Nanobody contacts with a putative quinol monooxygenase from Sphingomonas

This site posed a mixed chemical problem. Phenylalanines on a helix offered a greasy surface, but lay between polar side chains on one side and a strand with charged residues on the other. A binder had to cover the nonpolar patch while finding partners for the polar groups around it.

The target, a putative quinol monooxygenase from an unclassified Sphingomonas: MRAKAEPRRAIRMYAKELSWRCAASLVLRTRPRVQVNKGNEAMAKVALLIEMNAKPGKEAEVEAFLAKEASLVAGEPGTLTWHAAKIEGETGVYRVFDTFVDEAARDAHLNGPAGQEFFDKAGELFSESKMSRLQVVAHK

The starting nanobody: EVKLVESGGGLVQPGGSLRLSCAASGSSEILYIMGWYRQTPGKQRDLVADILGNRPRNYGDSVKGRFTISRDNTKNTVYLQMNSLKPEDTAVYYCYGITLGGTKYWGQGTQVTVSS

This is the structural model for those sequences.
């Protein structure tokens, strides 16, 4: 009989393999493995570097703002890493470096709540800022 | 050293529409405010509209309800959609942008002429 012969048996064997793999996976593996984090191993393709100088006396408010930015970014699925830091030995000089899965994710970050919050607060908090759009050339 | 370049001006009949664009290039500086002024011969420049990030901020009284400013935060590009145009909207339209350091950049202007 037509379409049922060998292709149908192959399909049944494939389904049996899937059932066996599910059972074996549940029985044989009781510990999480590092490879469970495979989604976080996706290569960042693009990044942003934001350079910011706080207005004098606004340093504490800038750091509170940056903490809020971190919480907003936590809800962004395409933002892979986000770090805000201050330059050692200098007062009020900050850098933010973020990496993204692709350009669309970077654009979503800039147009989303984190991006607009920066624009909303920038005139109050910063005397200067620059943004560089980056292509990632290496990561670990 | 931001360079601003306007486009989209031209001749249109009363009641018509035009869309102006202004693109910034040449710098990593953030233009946190962008906007449009216009000038008729013999008069000072008047604010048409400005925008903070992608949130519109001000409109001139004579253009409210007819003009819409917009911006994509990913770009230093601002747009002005001008609807229901009147002869009194005839002017040179100038794009401008402001950095956080207070530096202002101006475009060269684009002519809009509303005439039957």
């Amino acid at each position: 009989m037509r379409a049922k012969a060998e292709p149908r048996r192959a399909i049944r064997m494939y389904a049996k393999e899937l059932s066996w793999r599910c059972a074996a996976s549940l029985v044989l593996r009781t510990r999480p493995r590092v490879q469970v984090n495979k989604g976080n191993e996706a290569m960042a393709k693009v990044a942003l570097l934001i350079e910011m100088n706080a207005k004098p006396g606004k340093e504490a408010e800038v750091e509170a703002f940056l903490a809020k930015e971190a919480s907003l970014v936590a809800g962004e699925p395409g933002t892979l890493t986000w770090h805000a830091a201050k330059i050692e030995g200098e007062t009020g000089v900050y850098r933010v470096f973020d990496t993204f899965v692709d350009e669309a994710a970077r654009d979503a970050h800039l147009n989303g709540p984190a991006g607009q919050e920066f624009f909303d607060k920038a005139g109050e908090l910063f005397s200067e800022s620059k943004m560089s759009r980056l292509q990632v050339v290496a990561h670990k | 050293e931001v360079k601003l370049v306007e486009s989209g001006g031209g001749l249109v009949q009363p009641g018509g529409s035009l869309r102006l664009s202004c693109a910034a290039s040449g710098s990593s500086e953030i233009l946190y405010i962008m906007g449009w002024y216009r000038q008729t011969p013999g008069k000072q420049r008047d604010l048409v509209a400005d925008i903070l990030g992608n949130r519109p901020r001000n409109y001139g009284d004579s253009v409210k309800g007819r003009f819409t400013i917009s911006r994509d935060n990913t770009k230093n590009t601002v747009y002005l959609q001008m609807n229901s145009l009147k002869p009194e909207d005839t002017a040179v339209y100038y794009c401008y942008g402001i950095t956080l350091g207070g530096t202002k950049y101006w475009g060269q202007g684009t002519q809009v002429t509303v005439s039957s």

All structures and outcomes here were computed, so they describe predicted binding and not measurements. Numbering is sequential along each chain and follows no antibody scheme. Every change was made in the binder, on the best design so far, called the template.

At the start, the binder's CDR1 lay across the target's F118, F119 and the strand around M131. CDR2 met Q116 and D120, and CDR3 reached A122 and the strand near S127. Framework residues D72, N73 and T74 engaged the target around L110 and N111.

The first variant combined S28->I in CDR1 with G53->F in CDR2, and ranked far lower. S28 had formed a main-chain hydrogen bond with the target's M131, while G53 had only grazed Q116 and F119. The model could not place the variant reliably, and neither change could be blamed alone.

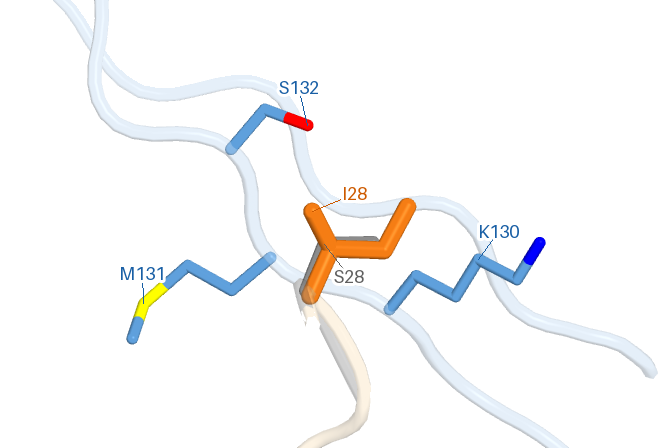
S28->I on the template's pose beside target K130, M131 and S132, with the old side chain gray, the new one orange and target residues blue. Throughout, dashed lines are the polar contacts of just the one model drawn; the text goes by what most predictions agree on, which may be fewer bonds.

With N54->Y in CDR2, the modelled interface deteriorated. Tyrosine kept the backbone hydrogen bond to the target's Q116 and also leaned against that residue. However, binder L52, D72 and N73 lost hydrogen bonds to Q116, N111 and L110 respectively, although N73 gained one to R133. The ring may have unsettled this polar network.

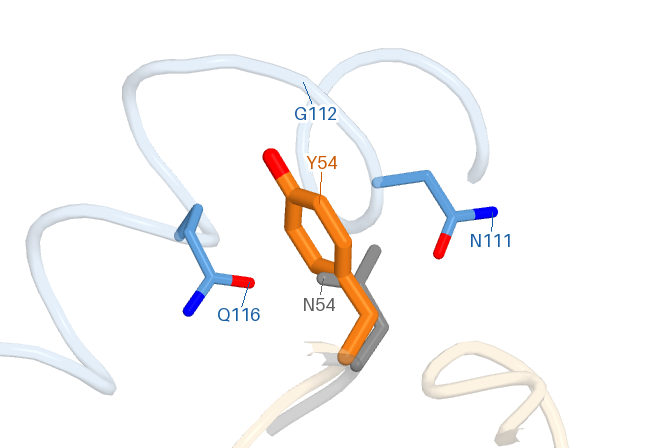
N54->Y with target N111, G112 and Q116.

Pairing L52->H in CDR2 with G101->V in CDR3 had a strongly negative predicted effect. The backbone of L52 had bonded to the target's Q116, and that of G101 to S127. No dependable pose emerged to show which change mattered.

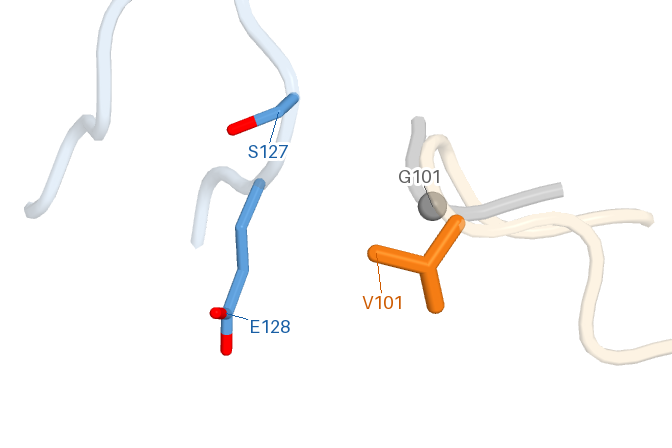
G101->V with target S127 and E128.

N54->R ranked higher and entered the template. Arginine retained the backbone bond to the target's Q116, and also lay against N111 and hydrogen-bonded to its main chain. Binder N73 lost its bond to Q116 and gained one to R133. A long, flexible hydrogen-bond donor apparently suited this spot better than short asparagine or a rigid ring.

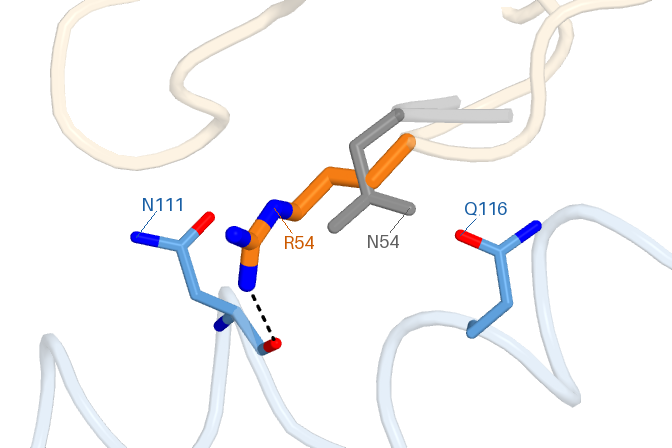
N54->R with target N111 and Q116.

L52->F left the design much less likely to bind, by the model. Both residues made the backbone bond to the target's Q116, but only leucine rested on F119. The flat, larger ring probably fitted that space poorly.

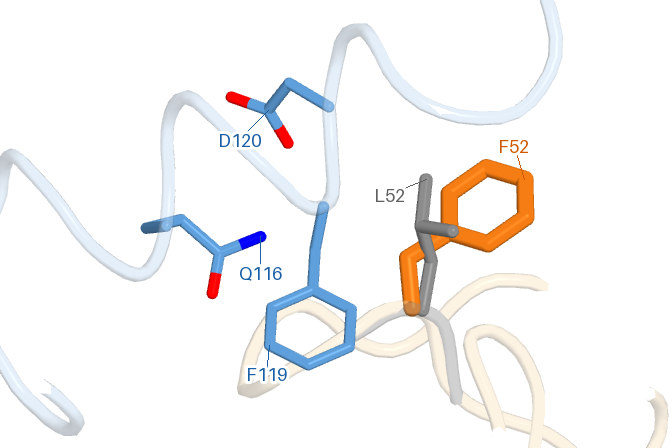
L52->F with target Q116, F119 and D120.

The variant carrying Y32->F in CDR1 and R55->T in CDR2 ranked far lower and had no credible pose. Y32 had covered the target's F119 and G123, while R55 had lain along Q116 and formed a salt bridge with D120. A hydroxyl and a positive charge were removed together, so their effects could not be separated.

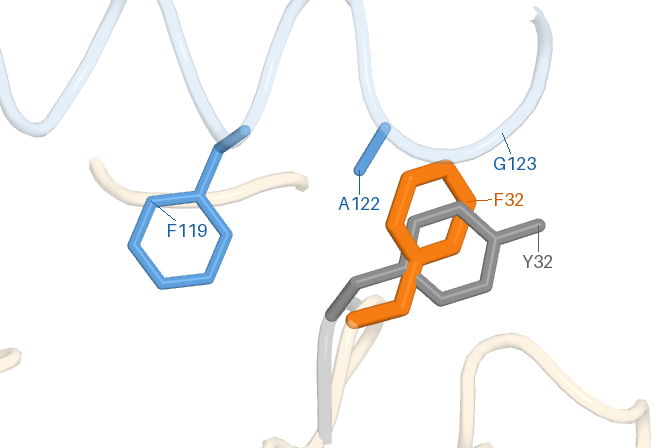
Y32->F on the template's pose, with target F119, A122 and G123.

For R55->N alone, the predicted effect was negative. Asparagine still touched the target's Q116, but the salt bridge to D120 disappeared, as did the bond from binder N73 to the L110 backbone. Like threonine, asparagine is short and neutral, which suggested that this position needed reach and positive charge.

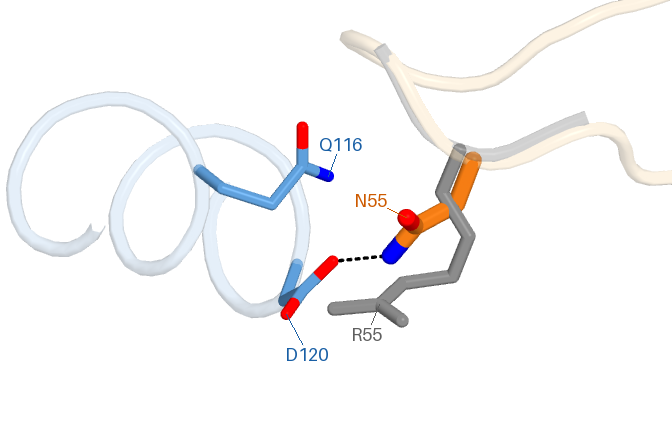
R55->N with target Q116 and D120.

G53->S made the modelled interface deteriorate sharply, leaving no reliable placement. Glycine's slight contact with the target's Q116 and F119 did not explain so large an effect. Even a small side chain may have crowded the helix, or the loop may have needed a backbone shape that glycine adopts most easily.

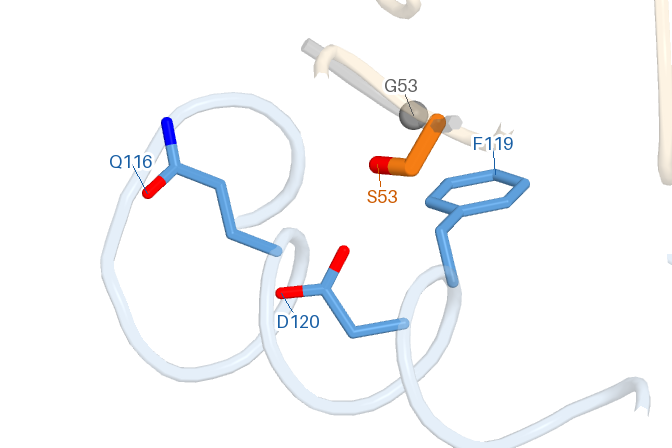
G53->S with target Q116, F119 and D120.

After L100->I in CDR3, the design was more likely to bind, by the model, and became the template. Isoleucine kept leucine's contacts with the target's A122, E128 and S129 and added F118 and F126. Binder Y32 gained contact with A122, though I30 lost a main-chain bond to S129. Branching closer to the backbone seemed to fit the nonpolar patch between helix and strand.

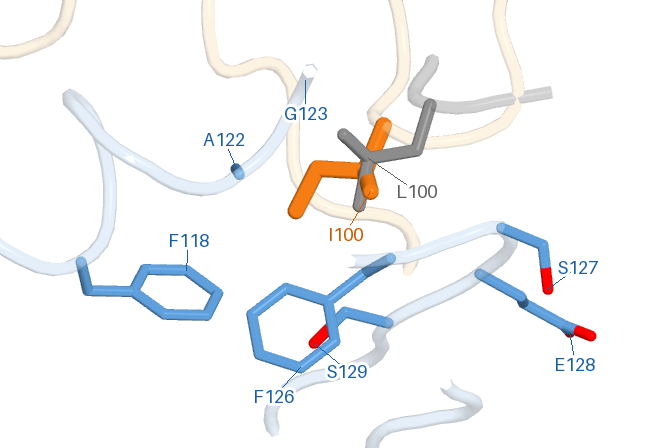
L100->I with target F118, A122, G123 and F126 through S129.

Y32->V ranked lower. Tyrosine had spanned the target's F119, A122 and G123, whereas valine reached only F119, and the binder shifted. The smaller side chain probably left too much of the helix uncovered.

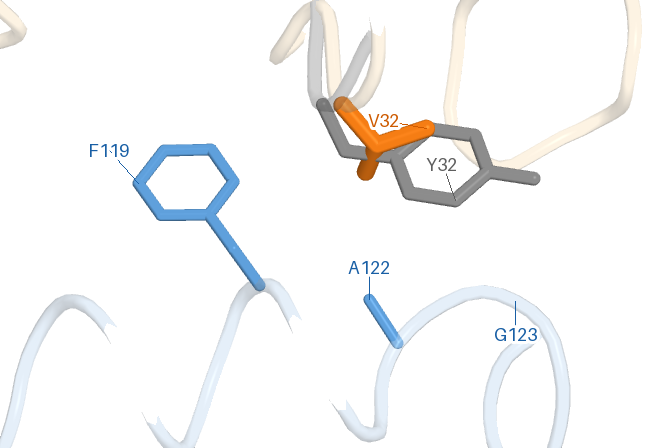
Y32->V with target F119, A122 and G123.

Together, E29->D and Y32->F in CDR1 had a negative predicted effect. E29 had merely brushed the target's S129, and aspartate formed a salt bridge with K130. Phenylalanine kept F119 and G123 but lost A122, and the pose moved. The new charge pair did not rescue the combination, though neither change was tested alone.

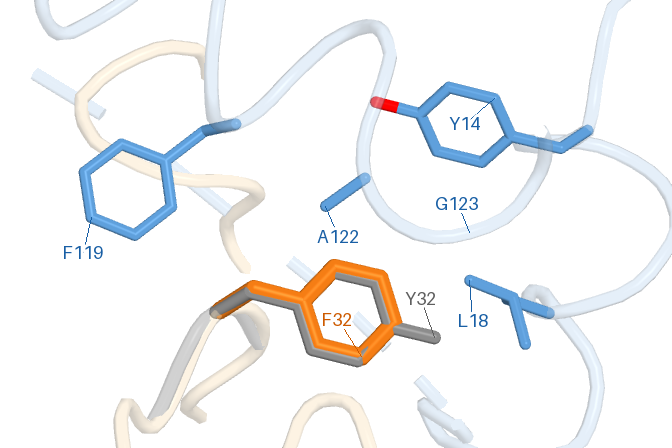
Y32->F with target Y14, L18, F119, A122 and G123, the old binder laid onto the new pose.

With S28->R, the modelled interface improved, and the change was kept. Arginine preserved serine's main-chain bond to the target's M131, and added a salt bridge with E51, a hydrogen bond to S132 and packing against K130 and M131. Binder I30 regained its main-chain bond to S129. These gains evidently outweighed the nearby positive charge of K130.

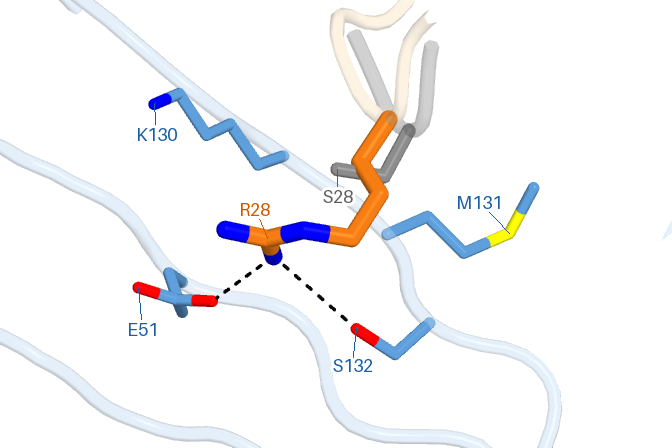
S28->R with target E51, K130, M131 and S132, the old binder laid onto the new pose.

L31->V in CDR1 combined with I100->V ranked higher, and both passed into the template. Position 31 only skimmed the target's F119 before and after, and V100 kept all of isoleucine's partners, including F118 and F126. Binder I30 lost contact with F119. The contacts did not explain the gain, and neither change could take sole credit.

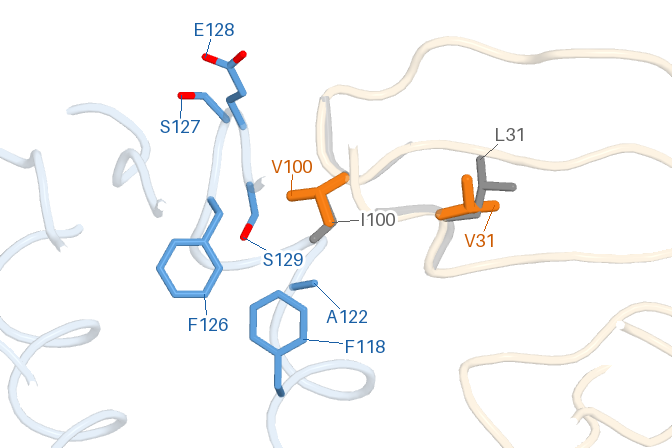
I100->V, made together with L31->V, with target F118, A122 and F126 through S129.

The predicted effect of G53->L was strongly negative, and no trustworthy pose was found. Leucine added bulk where glycine had scarcely met the target's Q116 and F119. Since polar serine had also fared badly, the trouble was probably having any side chain there.

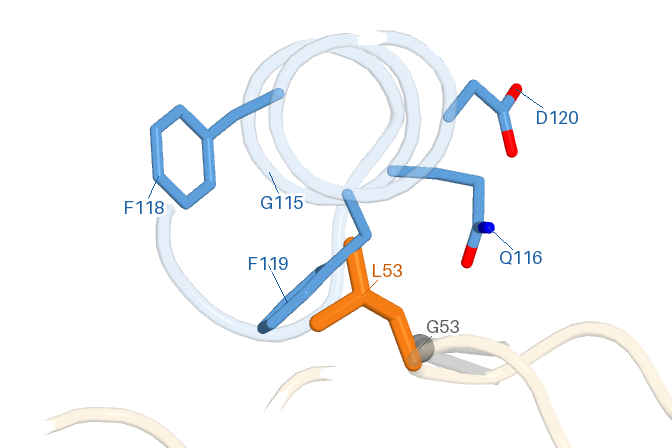
G53->L on the template's pose, with target G115, Q116, F118, F119 and D120.

G101->Y also ranked far lower, without a settled pose. In this template G101 touched the target's S127 and E128 only lightly. As with the earlier variant containing valine here, added bulk may have kept CDR3 from lying close to the strand.

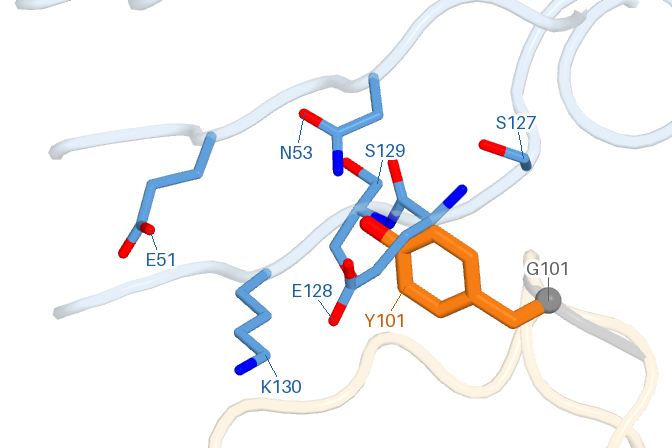
G101->Y on the template's pose, with target E51, N53 and S127 through K130.

Y32->E with V100->R made binding far less likely, by the model, which offered no convincing complex. Y32 had covered the target's F119, A122 and G123, and V100 had sat against F118, A122, F126 and the strand. Both changes put charge on largely nonpolar surface, a plausible cost that could not be divided between them.

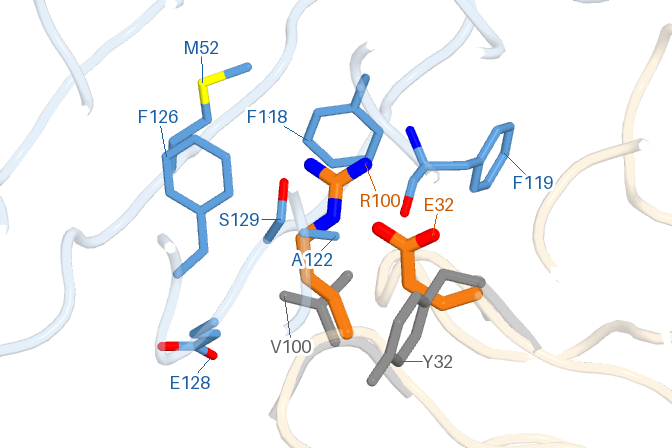
V100->R, made together with Y32->E, on the template's pose with target M52, F118, F119, A122, F126, E128 and S129.

The best design overall carried S28->R, L31->V, N54->R and L100->V. It ranked far higher than the start, and its interface was predicted with confidence.

Its sequence: EVKLVESGGGLVQPGGSLRLSCAASGSREIVYIMGWYRQTPGKQRDLVADILGRRPRNYGDSVKGRFTISRDNTKNTVYLQMNSLKPEDTAVYYCYGITVGGTKYWGQGTQVTVSS

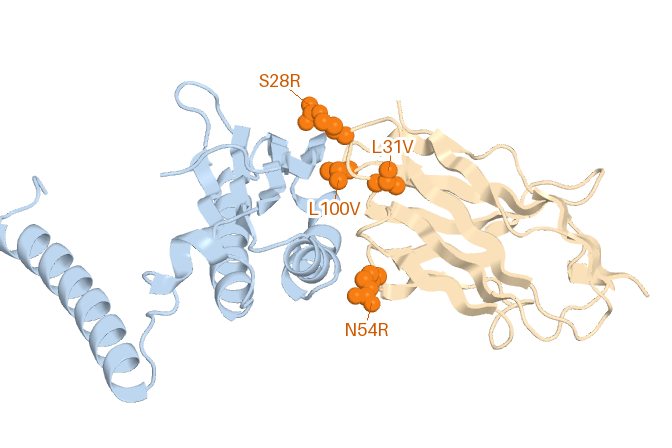
The final complex, with the target pale blue, the binder pale orange and side chains that differ from the start as orange spheres.

For this target, the predictions favored a closely fitted nonpolar center: binder I30 against F118 and the strand, tyrosine at 32 and leucine at 52 over F119, and valine or isoleucine at 100 against F118, A122 and F126. Around it they favored arginines with specific partners, at 28 for the target's E51, at 54 for the N111 backbone and at 55 for D120. CDR1 main-chain bonds to S129 and M131 and the framework contacts of D72, N73 and T74 completed the interface, although those framework residues were never varied. The predictions argued for keeping glycine at 53 and 101, and against aromatic rings at 52 or 54, a small residue at 32, loss of the charge at 55 and, less certainly, charged side chains in the nonpolar center.